# An antibody Fv against a YtkA-like domain

The Fv covered a short helical turn, the neighbouring strands and several loops on a YtkA-like domain-containing protein from Stappiaceae. All structures were computed, and every binding outcome was a prediction drawn from them rather than a measurement.

Target sequence: MTGNIAKAICFVAVTPFLSAAPAFADCGDETGLLIKGDTAVLHATPPPSALEVGEPFALTLEICEAAAGMEVIRLNARMPAHGHGMNYEPELSRLDDGRYLAEGMLLHMPGEWEFVVDVRSSDQSERLTAAVDLKP

Starting Fv: VH: EVQLVQSGAEVKKPGSSVKVSCKASGYTFDEEASHWVRQAPGQGLEWIGEIDSEYGATNYNQKFKDRATLTVDKSTSTAYMELSSLRSEDTAVYYCARTYYDEELKKARFIWGQGTLVTVSS VL: DIQMTQSPSSVSASVGDRVTITCKASQGLFGDVAWYQQKPGKSPKLLIYADGKLGSGVPSRFSDSGSGTDFTLTISSLQPEDFATYFCQQTDFLPFTFGGGTKVEIK

The two are predicted to dock like this:
Amino acid sequence: MTGNIAKAICFVAVTPFLSAAPAFADCGDETGLLIKGDTAVLHATPPPSALEVGEPFALTLEICEAAAGMEVIRLNARMPAHGHGMNYEPELSRLDDGRYLAEGMLLHMPGEWEFVVDVRSSDQSERLTAAVDLKP
Amino acid sequence: EVQLVQSGAEVKKPGSSVKVSCKASGYTFDEEASHWVRQAPGQGLEWIGEIDSEYGATNYNQKFKDRATLTVDKSTSTAYMELSSLRSEDTAVYYCARTYYDEELKKARFIWGQGTLVTVSS
Amino acid sequence: DIQMTQSPSSVSASVGDRVTITCKASQGLFGDVAWYQQKPGKSPKLLIYADGKLGSGVPSRFSDSGSGTDFTLTISSLQPEDFATYFCQQTDFLPFTFGGGTKVEIK
Repeated sequence: MTGNIAKAICFVAVTPFLSAAPAFADCGDETGLLIKGDTAVLHATPPPSALEVGEPFALTLEICEAAAGMEVIRLNARMPAHGHGMNYEPELSRLDDGRYLAEGMLLHMPGEWEFVVDVRSSDQSERLTAAVDLKP
Repeated sequence: EVQLVQSGAEVKKPGSSVKVSCKASGYTFDEEASHWVRQAPGQGLEWIGEIDSEYGATNYNQKFKDRATLTVDKSTSTAYMELSSLRSEDTAVYYCARTYYDEELKKARFIWGQGTLVTVSS
Repeated sequence: DIQMTQSPSSVSASVGDRVTITCKASQGLFGDVAWYQQKPGKSPKLLIYADGKLGSGVPSRFSDSGSGTDFTLTISSLQPEDFATYFCQQTDFLPFTFGGGTKVEIK
């Protein structure tokens, strides 16, 4: 991760990116959450609608799209507008079938959360995110 | 641009309570959080807790959860921190800090109040 | 709680010196640490946050580096107004935790 990605985007052309690529939704059922980066896609269950403020839960993560050899290294949840993450880091483990399990997740406040997942291979790394709105 | 102005210094006796205010000006209050941090003389900074402006939800450092109470008054853009059962070791400068969320960077930074000295002595 | 171990606790330096301050986190962090300057009787002043972004009005002689558990603040050429206490803050997990501080003093 290069901590110096300058935001020197100084061009005038307003061009909407068309991202209609079929890189989405190759993972399992539609009752989960897609967590996306520039190239990698994960599918997480249970979906956000099953989450409650202050109730511990686990996420199961499946890699949908990624370069060969990509592994999930870390997962966190944070509240961008509050400037913090969870009280405790979840325990991440790899399952026999290649999925990952993040245990000990707890979203302690209502509001907008962001899941943040770091993936890495020998050649590259990527940070994937997905927004979750948690009602009281 | 954004300013946080805290209430003035207080001298308190052991066993009493103190309530510190933190008024924001320069922008409208909405989804941000207010954080409270203290600094005892000659010591580092210690996070007390946070309160969400939208829902009033609180989260406390376990050390303070039984004695600290955070509240907000949206109509005056003012956050409050009350600390009860004061002891001499609670003598510290108490700071409020509010997040300013930069939508372009997707990052928050903290704006700090000027601090409020609370002295607890008999 | 994540412990932030800051070193050194103090530095005696002259104007023009290069000063380096380090923070070590007790576990790996997702993001960078924030760095603050504090003068006696004043609230902390944000120097550097998220991805090396300088706070408002902070001169370019301040920079940071590091990732994971090891983080560094550098003052490339110390100025008279830089004599102060400096500390780091991690924001990945609650409670927020801060380094113990480094006092930069006139030699």

Residues are numbered sequentially along each chain, not by an antibody scheme. At the start, the heavy chain surrounded the target's P80–H82 turn and reached its H108–P110 loop. The light chain lay along target R74–N76 and G83–E89. A script chose the swaps, building each candidate on the running best.

## Around the helical turn

The first candidate combined heavy E31K/light T91S. Heavy E31 had grazed target A81 and H82, and light T91 had brushed target G83–G85. The pair was predicted to bind more tightly than the starting design and became the running best. Heavy K31 remained peripheral, but light S91 formed a backbone-to-backbone hydrogen bond with target G85, and light D32 gained a salt bridge to target R78. The light chain may have seated better, though neither swap could be credited alone.

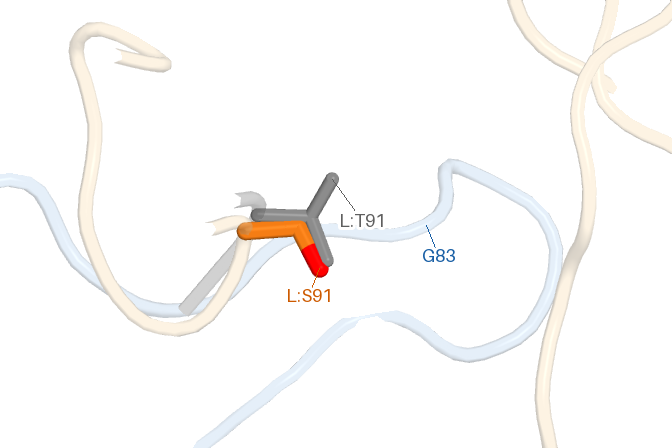
Light T91S beside target G83, with the old side chain in gray, the new one in orange and the target in blue. Here and below, any dashes link polar atoms that lie close in one sampled model; only those that persist from model to model count as bonds in the text.

Heavy E32D shortened an acidic side chain in marginal contact with target A81 and H82. Against the running best, predicted binding was about a tie, and the swap was not kept. Aspartate made the same faint contacts, suggesting that length mattered little here.

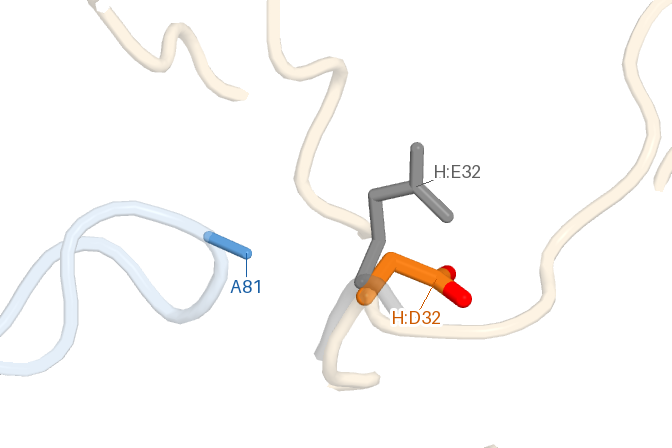
Heavy E32D beside target A81.

Heavy F110R replaced an aromatic residue that only skimmed target H82 and G83. The model indicated a large setback, and the swap was dropped. Arginine skimmed the same residues, but the hydrogen bond from heavy T99 to target A81 and the light D32 salt bridge disappeared. A new backbone hydrogen bond from light L29 to target R74 did not compensate. The phenylalanine probably supported the binding loops in a way that a charged side chain could not.

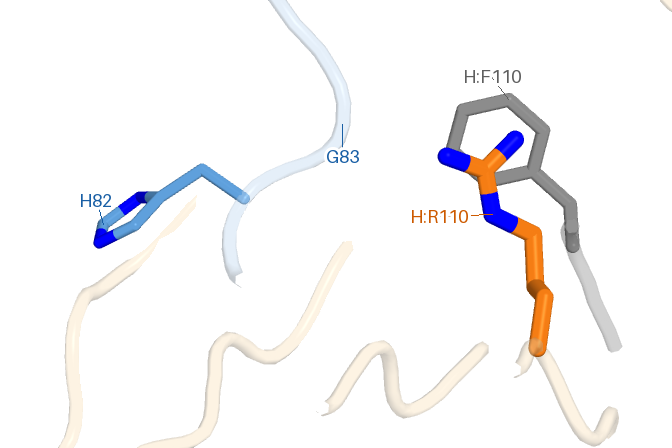
Heavy F110R with target H82 and G83.

Heavy E32D/K107S repeated the shortening near target A81 and H82 and removed a lysine close to the positively charged target R78 and R127. Computed binding held roughly level, leaving the running best unchanged. Heavy S107 lightly touched target P80, and the light G28 backbone gained a hydrogen bond to target R74. The nearby like charges had apparently cost little.

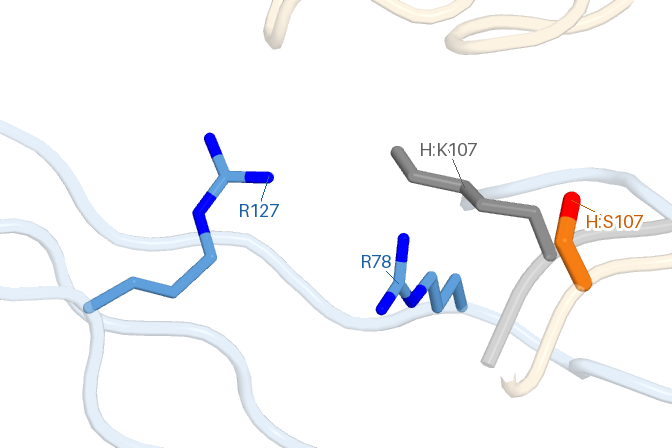
Heavy K107S with target R78 and R127.

## The CDR3 loops

In heavy K106N/light F96L, the original lysine had no stable target contact, while the phenylalanine rested against target G83 and H84. The prediction was tighter binding, and both swaps were carried forward. Heavy N106 lay against target P80 and hydrogen-bonded to target E114, whereas light L96 retained only slight contact with its predecessor's partners. Light G28 also gained the backbone bond to target R74. The asparagine's contacts plausibly outweighed the lost ring packing, but the swaps were not tested separately.

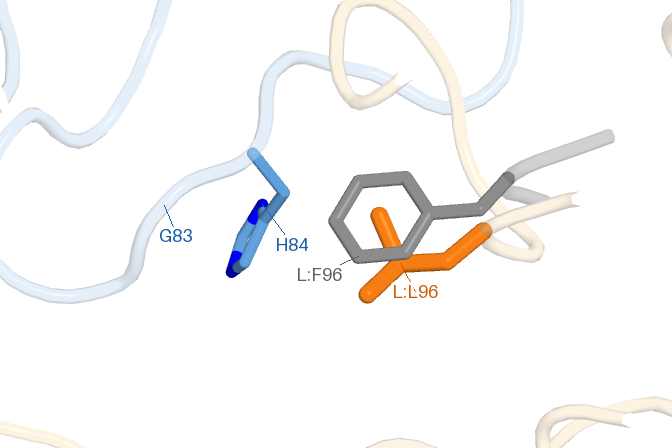
Light F96L with target G83 and H84.

Light S91T restored threonine where serine was bonded, backbone to backbone, with target G85. The modelled comparison was essentially even, so serine stayed. Threonine now made the same bond, which evidently did not depend on which of these small side chains was present.

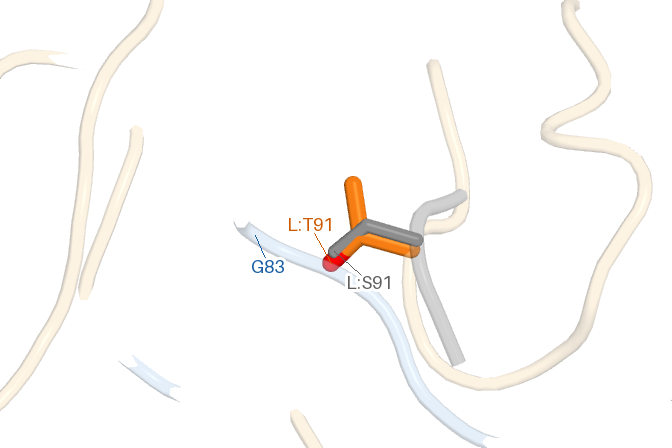
Light S91T beside target G83.

Heavy Y101L exchanged a tyrosine that covered target P80 and A81. It was predicted to be an improvement and joined the running best. Leucine kept only the packing against target P80. A compact aliphatic group may have fitted the nonpolar proline ring more comfortably, although the contacts alone did not explain the gain.

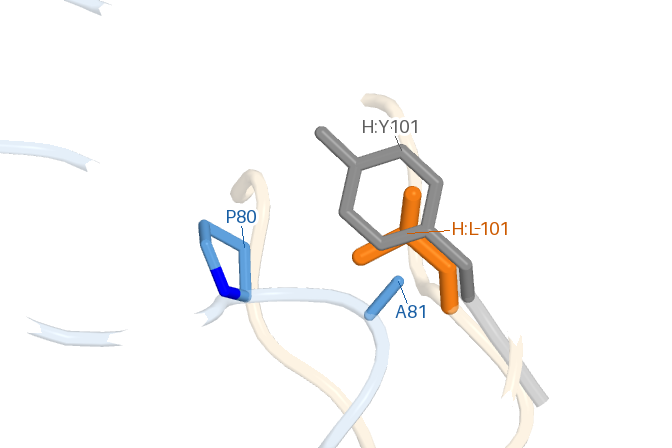
Heavy Y101L with target P80 and A81.

## The centre and flanks of the site

Light F30I altered a residue that lay across target R74, L75 and N76 and hydrogen-bonded through its backbone to target R127. Predicted binding worsened, and phenylalanine was retained. Isoleucine kept the backbone bond but lost target L75; elsewhere, heavy E50 lost its hydrogen bond to target H82. The flat ring probably covered this strand better than a shorter, branched side chain.

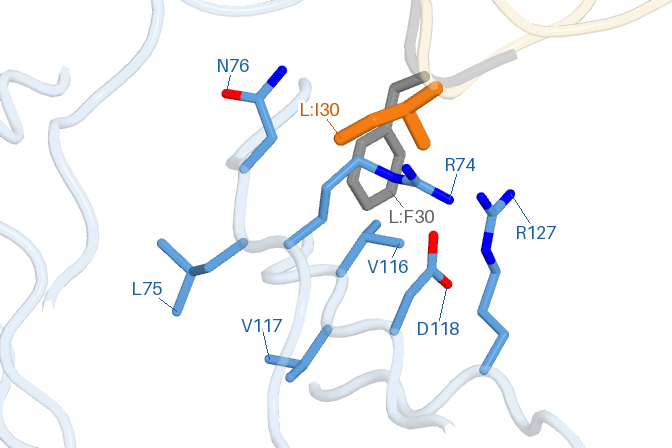
Light F30I with target residues including R74, L75, N76, D118 and R127.

Heavy T99N replaced a threonine that hydrogen-bonded to the backbone of target A81 and leaned on target H82. This candidate was expected to bind more loosely than the running best and was set aside. Asparagine preserved both interactions and added packing against target A81, while heavy D52 lost contact with target M109. These contacts gave no clear explanation, though the larger amide may have displaced its neighbours.

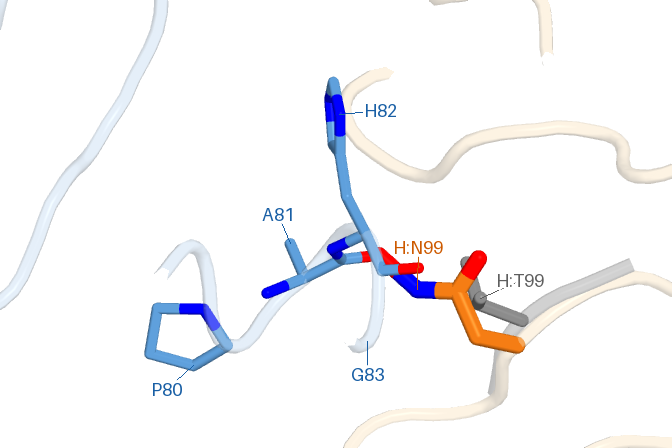
Heavy T99N with target P80 through G83.

Heavy Y55D/L101V changed the tyrosine resting on target P110 and P136 and the leucine on target P80. The prediction gave the running best a wide advantage, and neither swap was kept. Heavy D55 scarcely reached target P110, heavy A57 lost that proline, and heavy V101 met target A81 instead of P80. Reduced nonpolar cover over the prolines was a likely cause, with each swap's share unresolved.

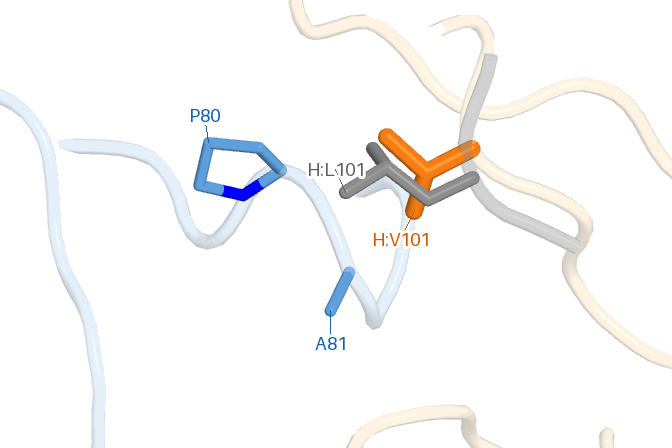
Heavy L101V with target P80 and A81.

Heavy K31E/L101F reversed a charge on the fringe of target A81, H82 and E112 and enlarged the leucine on target P80. The pair was a predicted setback and was discarded. Heavy E31 had no lasting target contact, while heavy F101 covered target P80 and A81, as tyrosine had. Repulsion from target E112, a poorer fit for aromatic rings, or both could have been responsible.

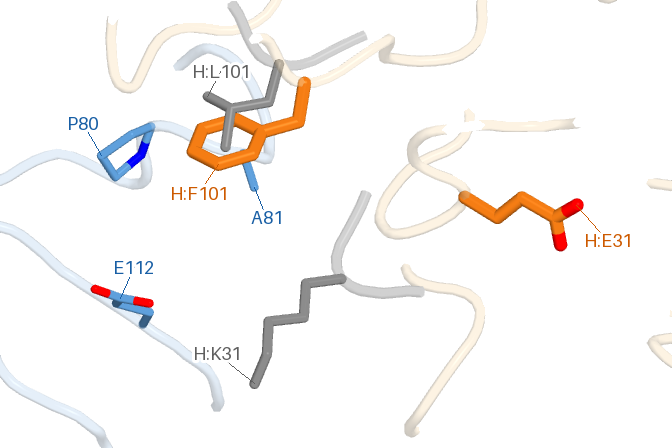
Heavy K31E/L101F with target P80, A81 and E112.

## Along the target's strands

Light D32N neutralised an aspartate that, by this stage, no longer made a persistent target contact. Computed binding improved, and the swap was adopted. Asparagine hydrogen-bonded to target R78, and light F93 gained packing against target N76. A well-placed neutral amide seemingly served better than a charge whose salt bridge had lapsed.

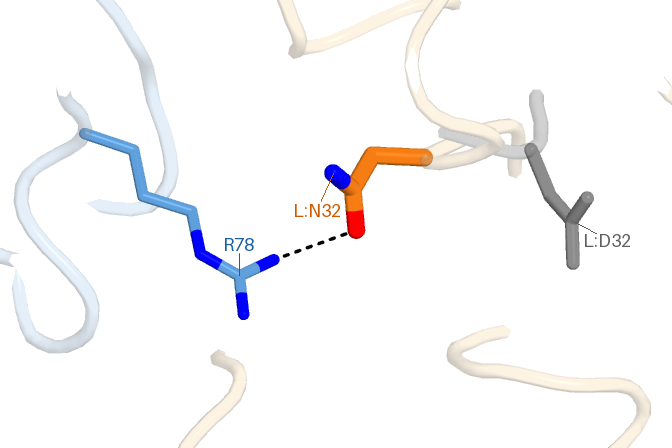
Light D32N beside target R78.

Heavy N106D/light L29V changed the asparagine contacting target P80 and E114, along with a leucine whose backbone bonded to target R74. Binding was predicted to be far looser, and the running best stood. Light V29 kept the backbone bond and heavy D106 still met target P80, but the hydrogen bond to target E114 gave way to adjacent negative charges. That repulsion was the likeliest cause, although a contribution from valine could not be excluded.

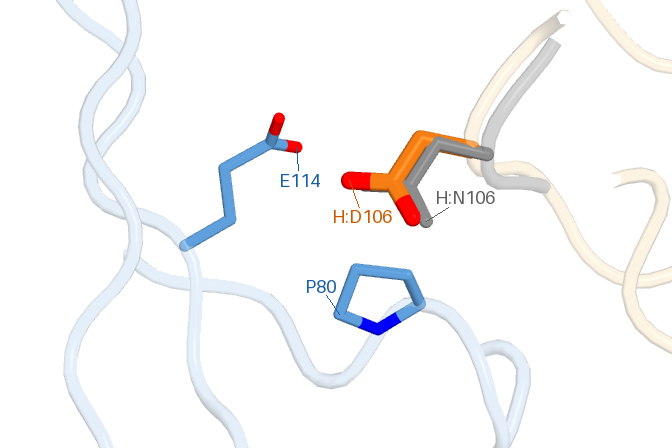
Heavy N106D with target P80 and E114.

Light S91K/F93Y replaced the serine bonded to target G85 and a phenylalanine lying against target N76, Y88 and E89. The modelled comparison strongly favored the running best, which was retained. Tyrosine kept the same partners, but lysine lost the bond to target G85. Backbone hydrogen bonds from heavy A108 to target P80 and from light G28 to target R74 also vanished. The long, charged lysine may have disturbed a close fit, though it was not tested alone.

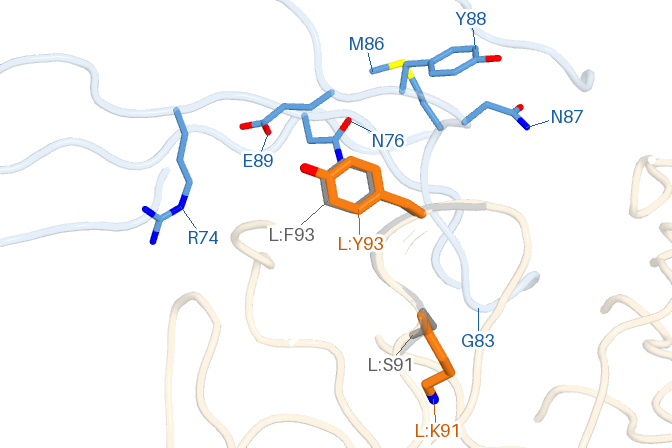
Light S91K/F93Y with target residues including N76, G83, Y88 and E89.

## The whole interface

The overall best design carried heavy E31K/Y101L/K106N and light D32N/T91S/F96L. It was predicted to bind far better than the start, and its interface was modelled with confidence.

Final Fv: VH: EVQLVQSGAEVKKPGSSVKVSCKASGYTFDKEASHWVRQAPGQGLEWIGEIDSEYGATNYNQKFKDRATLTVDKSTSTAYMELSSLRSEDTAVYYCARTYLDEELNKARFIWGQGTLVTVSS VL: DIQMTQSPSSVSASVGDRVTITCKASQGLFGNVAWYQQKPGKSPKLLIYADGKLGSGVPSRFSDSGSGTDFTLTISSLQPEDFATYFCQQSDFLPLTFGGGTKVEIK

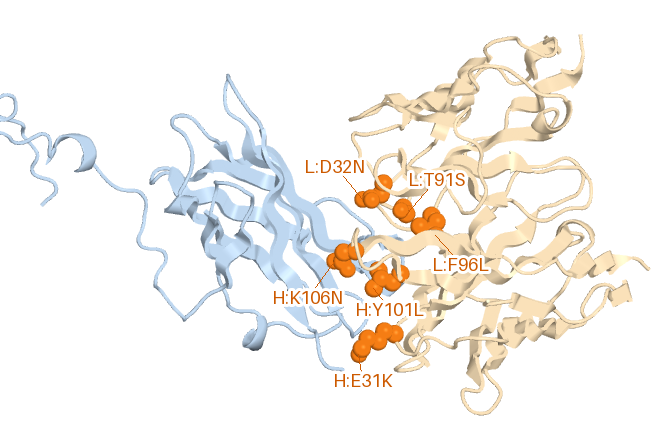
The final complex, with the target in pale blue, the binder in pale orange and side chains that differ from the start as orange spheres.

The predictions favored a binder that enclosed target H82 and H84 with polar groups and covered the nearby prolines with nonpolar surface. Heavy H35, E50 and N59 supplied hydrogen bonds to target histidines, and light L94 paired with the backbone of target M86, although none of these was varied. Among the tested positions, the preferred side chains were threonine at heavy 99, leucine at heavy 101 against target P80, and an aromatic ring at light 30 across target R74–N76. A ring at heavy 55 probably mattered too, over target P110 and P136. Neutral amides suited light 32, facing target R78, and apparently heavy 106, facing target E114. Light 91 accepted either serine or threonine.

The predictions argued against arginine at heavy 110, despite that position's slight target contact, and against isoleucine at light 30 or asparagine at heavy 99. On the less direct evidence of paired swaps, they also disfavored acids at heavy 55 and 106 and a long, charged side chain at light 91.